Biochemist: The target is a NadR/Ttd14 AAA domain-containing protein from unclassified Candidatus Dependentiae, possibly just one domain: MKKKIVVFNGVHGAGKSTLAAALASQDERLVFYPEVGRKVREEVTYNALESGEAFDREVMKREMARDLLLMRSAHVPLVETWHMGNIGYVYARTPHLVDEFTEKLRQQLTYFEPVCIFIHIDWDVFRQRITEKIQPHQVEELIAFYQVIRNATFKLYDELGLPYHIIENQGSMAEGMVKVKECLAEHLD

The starting binder is a nanobody, numbered sequentially along its chain: EVQLVESGGGLVQAGGSLRLFCAASGFTVSEYTMAWLRQAPGKRREWVALIAYKDITTYADSVKDRFTISRDNAKNTVSLQMNSLKPEDTAIYFCARYQGLDIDLWGQGTQVTVSS

Here is the predicted structure of the unmutated complex.
Amino acid sequence: MKKKIVVFNGVHGAGKSTLAAALASQDERLVFYPEVGRKVREEVTYNALESGEAFDREVMKREMARDLLLMRSAHVPLVETWHMGNIGYVYARTPHLVDEFTEKLRQQLTYFEPVCIFIHIDWDVFRQRITEKIQPHQVEELIAFYQVIRNATFKLYDELGLPYHIIENQGSMAEGMVKVKECLAEHLD
Amino acid sequence: EVQLVESGGGLVQAGGSLRLFCAASGFTVSEYTMAWLRQAPGKRREWVALIAYKDITTYADSVKDRFTISRDNAKNTVSLQMNSLKPEDTAIYFCARYQGLDIDLWGQGTQVTVSS
């Protein structure tokens, strides 16, 4: 039997980490596993002049290692990004790795049954939620890349035959929580 | 050794169309995220369109549904079809290659002028 996991994807500012952490705190069946890439950025000293390939390979290595832990867990893992989201970034940053990393994901799909959830916000909401001091033209460049990442993630879901659910999080966290809980009740209960 | 050369710019009346071409040498365009950007007089350079791996395309809101980015892998070119042109589209248009999330190669640009 495949291990059931819940996978949250969405652009920065969509609220996926906040929703995932809140859900896990309220449902003892769920344990939240944050994005591997965030931890790699915190722990590994990078030469800023090196290519993104070393970063993407380290993320893949750690995600594969974490999957061994997820397989043995007694709970349902709630995983941020996971392989599908990571490959979305690879499409934008290091496209020559896409096919290799997709094949590793196909391997993992023989062991895992993901419930794929995409936390969606409109770009106007994204612009409002960006809290860093960023010049307007830099925000538009960032949107351009998040569109690539999002579109690549959906393309990957379609190519792999993975059904997914889009959850609108345009308003309050409470509204988003209601929608996500309703979606998950259909797959966890 | 690596370079990008834009062509196809010119003067066109509002409502008209123009097709820009970007010829790449020294590398394969299908292996990179390629982009068109533009710079109007007195303005910052702005993103117009991207084409990423496996032809994932994205567009700035101001050009969506009017412009189309594409590439021809046999000719190693990227093009920008620009329809329903407006005076606001007047700019120097640049072809660019991304290495990761940063542009590491620019063309010299081609002027597009849209008269009212």
């Amino acid at each position: 039997m495949k291990k059931k996991i819940v996978v949250f994807n969405g652009v920065h500012g969509a609220g996926k980490s906040t929703l995932a952490a809140a859900l896990a705190s309220q449902d003892e069946r769920l344990v939240f596993y944050p994005e591997v890439g965030r931890k790699v950025r915190e722990e590994v000293t990078y030469n800023a002049l090196e290519s993104g390939e070393a970063f993407d390979r380290e993320v893949m290595k750690r995600e594969m290692a974490r999957d061994l832990l997820l397989m043995r867990s007694a709970h349902v893992p709630l995983v941020e990004t996971w392989h599908m989201g990571n490959i979305g970034y690879v499409y934008a940053r290091t496209p020559h790795l896409v096919d290799e990393f997709t094949e590793k994901l196909r391997q993992q799909l023989t062991y895992f049954e993901p419930v794929c959830i995409f936390i969606h916000i409109d770009w106007d909401v994204f612009r409002q939620r960006i809290t860093e001091k960023i010049q307007p033209h830099q925000v538009e460049e960032l949107i351009a890349f998040y569109q690539v990442i999002r579109n690549a993630t959906f393309k990957l879901y379609d190519e792999l035959g993975l059904p997914y659910h889009i959850i609108e999080n345009q308003g309050s966290m409470a509204e988003g929580m209601v929608k996500v809980k309703e979606c998950l009740a259909e797959h966890l209960d | 050794e690596v370079q990008l050369v834009e062509s196809g710019g010119g003067l066109v009346q509002a409502g008209g169309s123009l097709r820009l071409f970007c010829a790449a040498s020294g590398f394969t365009v299908s292996e990179y995220t390629m982009a068109w950007l533009r710079q109007a007089p007195g303005k910052r350079r702005e993103w117009v369109a991207l084409i990423a791996y496996k032809d994932i395309t994205t567009y700035a809101d101001s050009v969506k549904d009017r412009f189309t980015i594409s590439r021809d892998n046999a000719k190693n070119t990227v093009s920008l079809q620009m329809n329903s042109l407006k005076p606001e589209d007047t700019a120097i248009y640049f072809c660019a290659r991304y290495q990761g999330l940063d542009i590491d190669l620019w063309g010299q640009g081609t002027q597009v002028t849209v008269s009212s």

Where does it sit?

Structural biologist: Mainly on helices, around target Y91–D99 and A144–K155. CDR2 supplies most contacts, CDR3 reaches target A92 and F145, and framework D61 forms a salt bridge with target R127. All structures and binding effects here are computed, not measured.

Biochemist: With I56N and Y59R in CDR2, is binding tighter or looser?

Structural biologist: Far looser, by prediction, with no reliable pose. I56 packs against target Y91, V148, A152 and K155, a largely nonpolar patch that may suit asparagine poorly. Y59 only grazes target Q147, but its replacement could matter too.

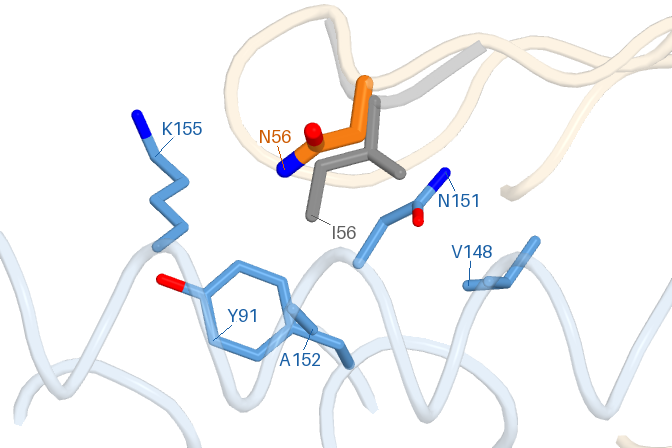
I56N laid onto the earlier pose near target Y91, V148 and A152, with the old side chain gray, the new orange and target residues blue. Here and below, any dashes link polar atoms that lie close in one sampled model; some don't hold up in repeat predictions, and the text doesn't count them.

Biochemist: What's the verdict on K54M in CDR2 with L101P in CDR3?

Structural biologist: Much weaker predicted binding, and no dependable structure. Methionine cannot keep K54's salt bridge to target D99, while proline reshapes a position touching target A92 and F145. Their effects can't be separated.

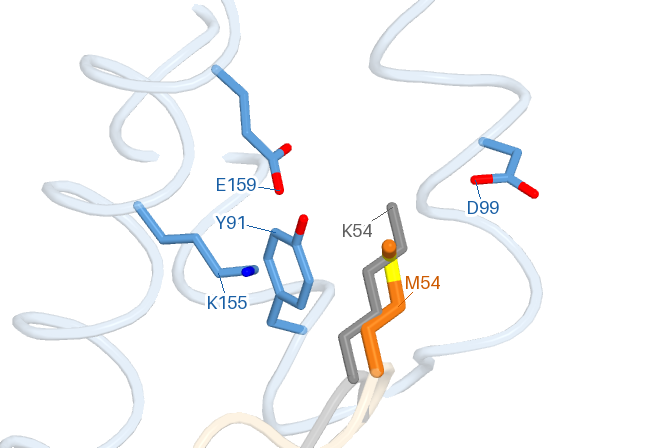
K54M with target Y91, D99 and K155.

Biochemist: What do I56Y and L101V do to the interaction?

Structural biologist: They are predicted to loosen it greatly, leaving the pose uncertain. Tyrosine may crowd I56's niche beside target Y91, and valine may fall short of L101's partners.

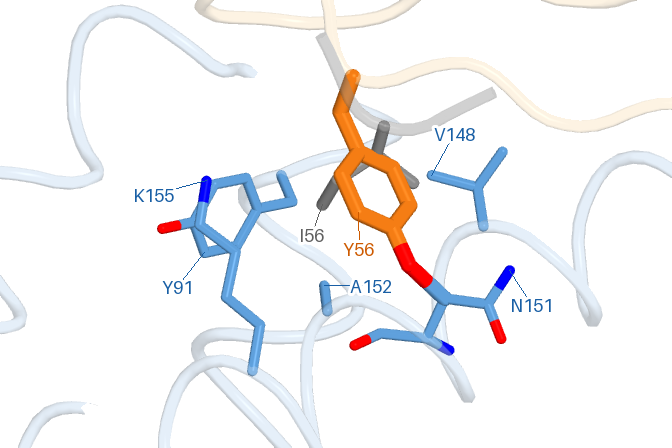
I56Y with target Y91, V148 and A152.

Biochemist: Which binds more tightly, the Y53G, T57L, G100S mutant or the current lead?

Structural biologist: The lead, by a wide computed margin; the mutant has no convincing pose. Y53 packs against target Y91, P95 and V98 and hydrogen-bonds to target D99. Glycine removes that side chain, a plausible cause, though the lightly contacting T57 and G100 change too.

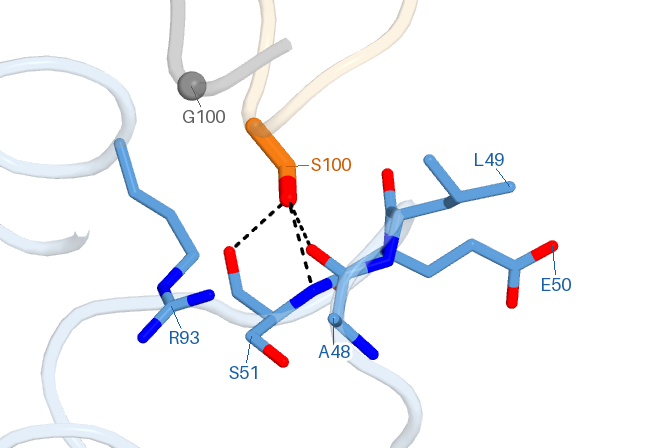
G100S with target E50, S51 and R93.

Biochemist: How does L50R with Y98N rank?

Structural biologist: Far below the lead in the predictions, without a trustworthy pose. L50 in CDR2 rests on target A144, and Y98 in CDR3 on target F145. A charge and a small amide probably suit those hydrophobic partners badly.

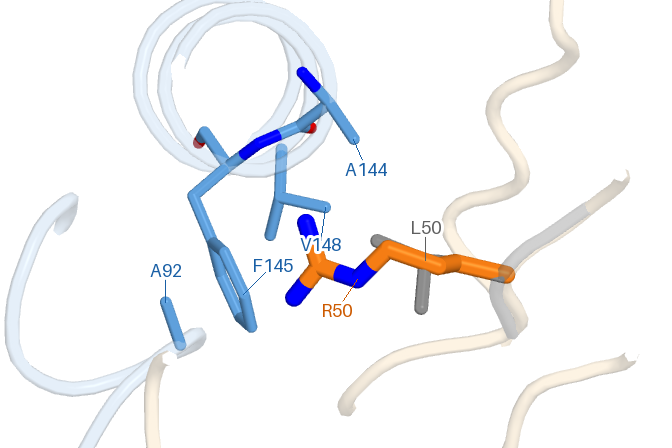
L50R laid onto the earlier pose near target A144, F145 and V148.

Biochemist: Does Y32L with G100F bind more tightly or more loosely?

Structural biologist: Much more loosely, the modelling says, and it finds no firm placement. Y32 in CDR1 has no steady target contact, and G100 only skims target A92, R93 and F145, so lost contacts don't explain this.

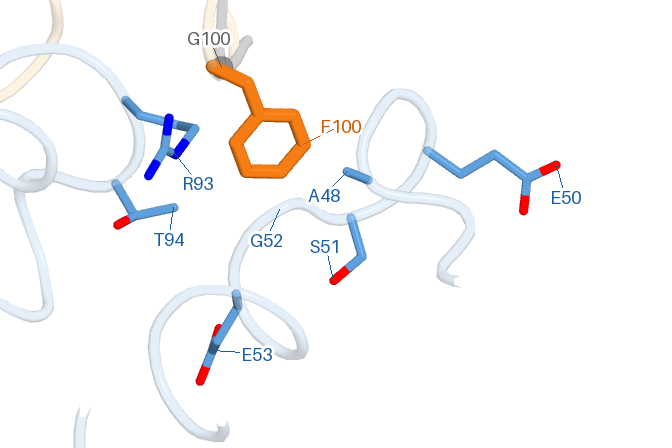
G100F with target G52, R93 and T94.

Biochemist: And the verdict on T58V with G100R?

Structural biologist: Favorable: stronger predicted binding, so both carry forward. V58 in CDR2 keeps threonine's packing on target Q147 and V148, and swapping a hydroxyl for a methyl may suit that surface. R100 just brushes target G52 and R93. Neither can take sole credit.

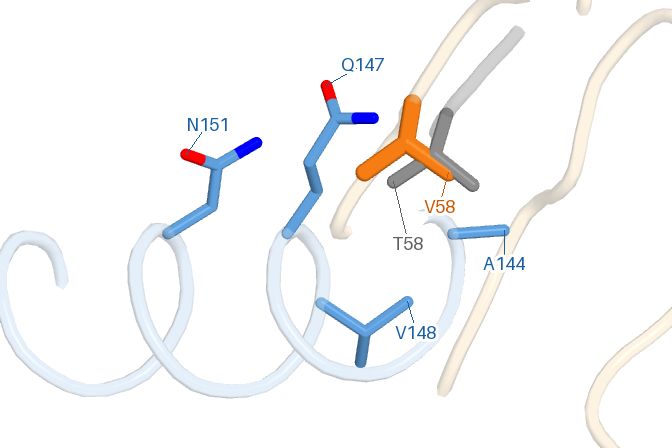
T58V with target Q147 and V148.

Biochemist: Say what T33S with L101G does.

Structural biologist: It sharply loosens the modelled interaction. Glycine gives up L101's packing on target A92 and F145, while S33 in CDR1 loses threonine's light touch on both. L50 also leaves target A144, so the hydrophobic contact seems to thin out.

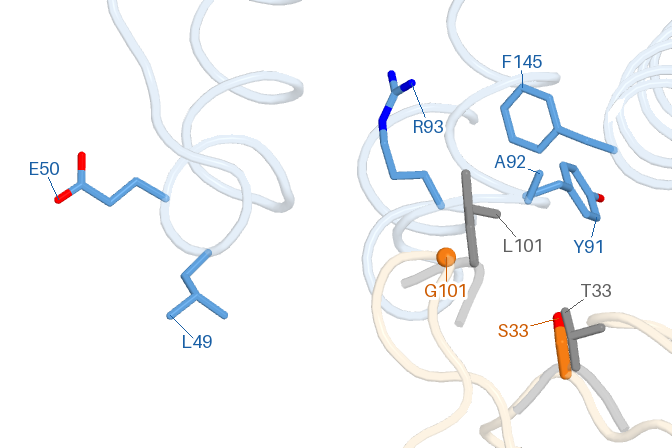
L101G and T33S with target Y91, A92 and F145.

Biochemist: Compare L50M plus I56V with the current lead.

Structural biologist: They look equivalent in the predictions, so the lead stays. M50 adds target F145 to its contact with target A144. V56 keeps most of isoleucine's partners but loses target K155, and binder A52 leaves target V148. The gains and losses may cancel.

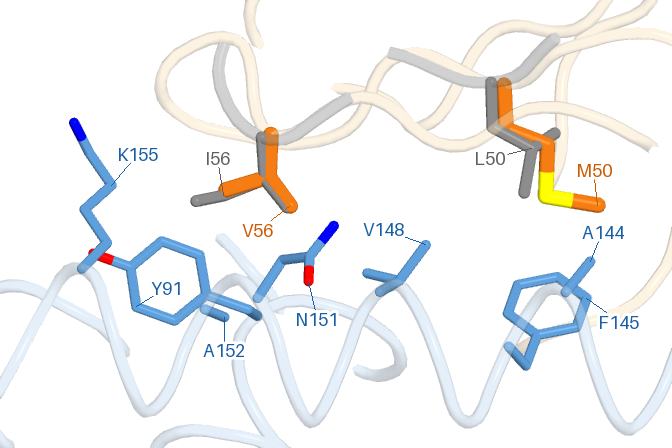
I56V and L50M with target Y91, F145, V148 and K155.

Biochemist: Where does Y59N with L101S rank?

Structural biologist: Far below the lead, as computed. N59 grazes target Q147 just as tyrosine does. S101 still meets target F145 but loses target A92, and binder Y98 comes off that phenylalanine. Serine is probably a poor cover for an aromatic ring.

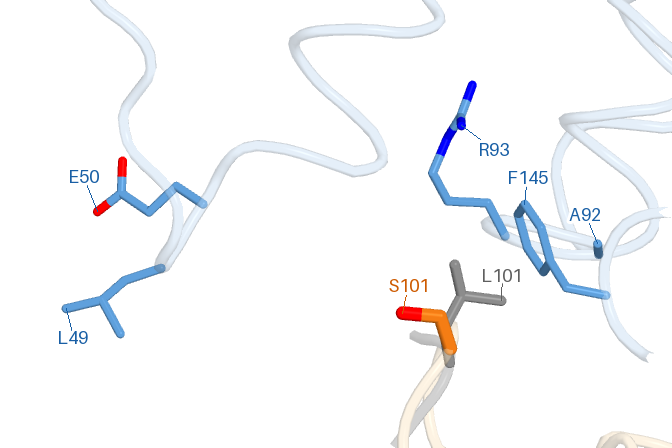
L101S with target A92, R93 and F145.

Biochemist: Is binding tighter or looser with V29F, E31H and T33N in CDR1?

Structural biologist: Tighter, by prediction, and all three carry forward. Where T33 makes only glancing contacts, N33 hydrogen-bonds to the backbone of target Y91 and A92 and packs on target P95. H31 gains packing on target H96; F29 has no steady contact. Elsewhere, binder K54 pairs with target E159 and R100 bonds to the target G52 backbone, though some CDR2 contacts go. The new amide bonds are an attractive explanation, but not an isolated one.

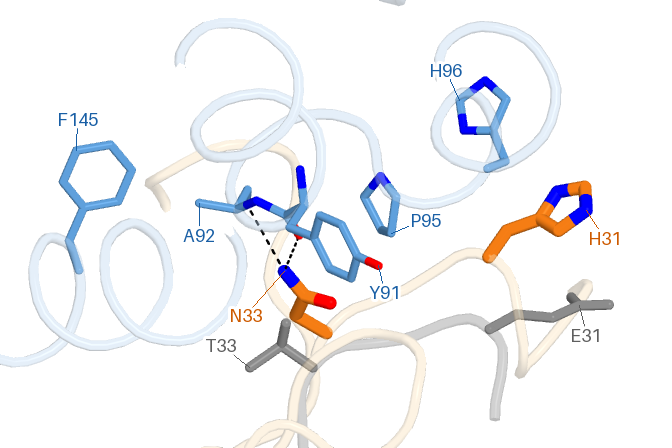
T33N and E31H with target Y91, A92, P95 and H96.

Biochemist: What's the verdict on R100G with L101P?

Structural biologist: Stronger predicted binding, making this the current lead. Arginine's bond to target G52 and salt bridge to target D56 go, but so does its like-charge encounter with target R93. The restored G100 makes a backbone-to-backbone hydrogen bond with target A92, and P101 keeps the packing on target F145. L101P fared badly alongside K54M in the starting design, so its effect may depend on context, or K54M may have caused that drop.

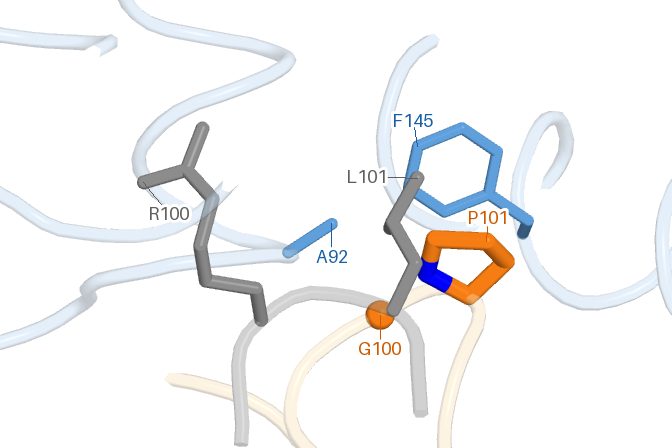
R100G and L101P near target A92 and F145, with the old binder laid onto the new pose.

Biochemist: What do K54D, Y59L and Q99Y do to the interaction?

Structural biologist: They loosen it greatly in the modelling, despite new contacts. D54 trades lysine's salt bridge to target E159 for one to target K155, and Y99 bonds to the target G52 backbone; position 59 stays out of contact. However, binder N33 loses target A92 and P95, and Y53 loses target V98, which may outweigh the gains.

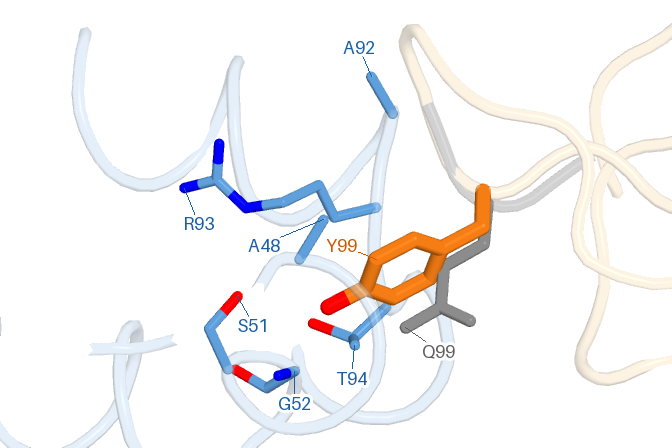
Q99Y with target G52, A92 and R93.

Biochemist: Which binds more tightly, the Y32L, I56M, P101N mutant or the lead?

Structural biologist: The lead, by far, in the predictions. M56 exchanges target K155 for V148, N101 still touches target F145, and L32, like tyrosine, grazes target P95. But G100's backbone bond and N33's packing on target P95 disappear. Perhaps proline's rigidity helps position the neighboring glycine.

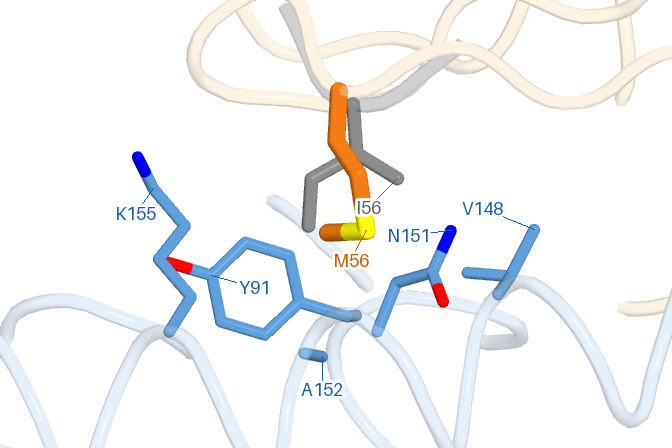
I56M with target Y91, V148 and K155.

Biochemist: How should Y32I, K54S and Y98R be ranked?

Structural biologist: Far below the lead, with no credible predicted pose. Serine cannot replace K54's salt bridge to target E159. Y32 and Y98 make only faint contacts here, though their rings might support the loops.

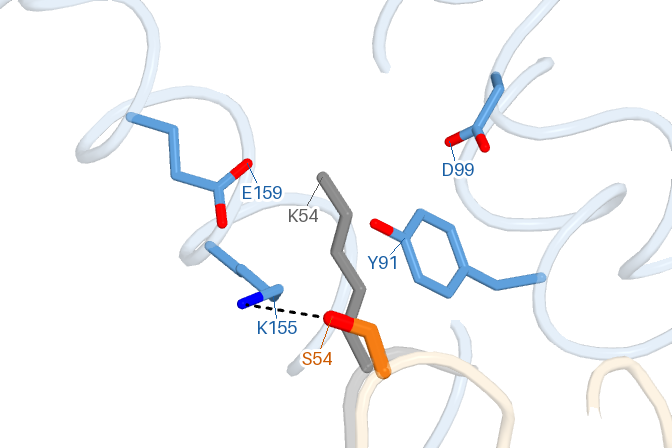
K54S with target Y91, K155 and E159.

Biochemist: Is Q99Y with G100L tighter or looser?

Structural biologist: Much looser, as modelled. Y99, like glutamine, only skims the target. L100 packs on target F145, but glycine's backbone bond to target A92 goes, as does packing by binder N33, L50 and P101. Leucine may displace proline from that ring.

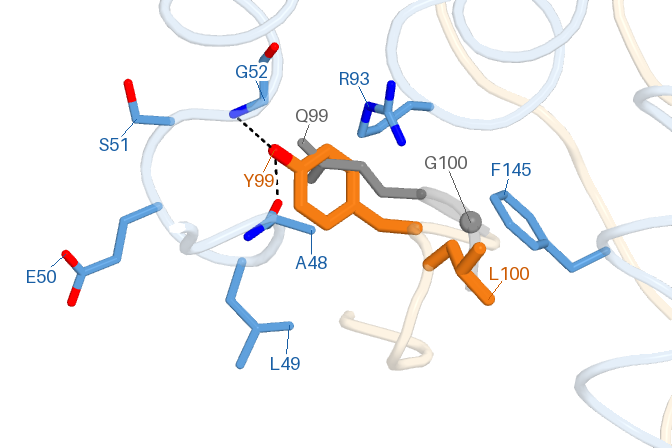
Q99Y and G100L with target G52, R93 and F145.

Biochemist: Which design is best overall?

Structural biologist: The one carrying V29F, E31H, T33N, T58V and L101P, with G100 restored. It has a confidently modelled interface and is predicted to bind far better than the start: EVQLVESGGGLVQAGGSLRLFCAASGFTFSHYNMAWLRQAPGKRREWVALIAYKDITVYADSVKDRFTISRDNAKNTVSLQMNSLKPEDTAIYFCARYQGPDIDLWGQGTQVTVSS

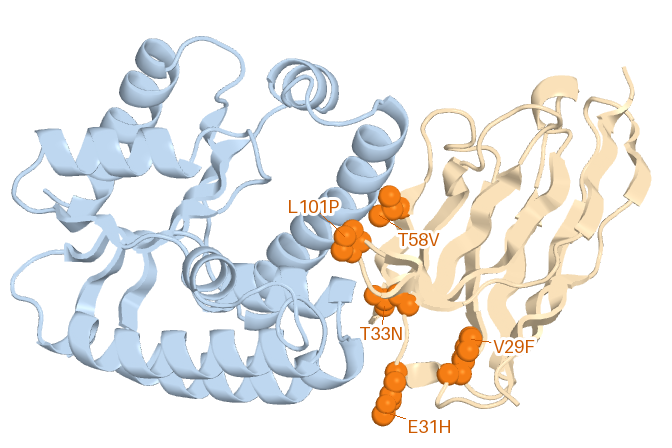
The final complex, target pale blue and binder pale orange, with side chains that differ from the start as orange spheres.

Biochemist: So what does this target want from a binder?

Structural biologist: The predictions favor hydrophobic CDR2 side chains at 50, 56 and 58 around target V148 and A152, with some tolerance for methionine at 50 paired with valine at 56. They favor Y53 against target Y91 and P95, and lysine at 54 near a target carboxylate. In CDR1, they favor N33 bonding to the target backbone and H31 against target H96; in CDR3, G100 beside target A92 and P101 on target F145. Framework R44, W47 and D61 contribute contacts, but are never varied.

Substitutions always come in groups, so the warnings are tentative: avoid polar or aromatic replacements at 56, arginine at 50, losing K54 or the tyrosines at 32, 53, 59 and 98, tyrosine at 99, bulky hydrophobes at 100, and glycine or small polar residues at 101.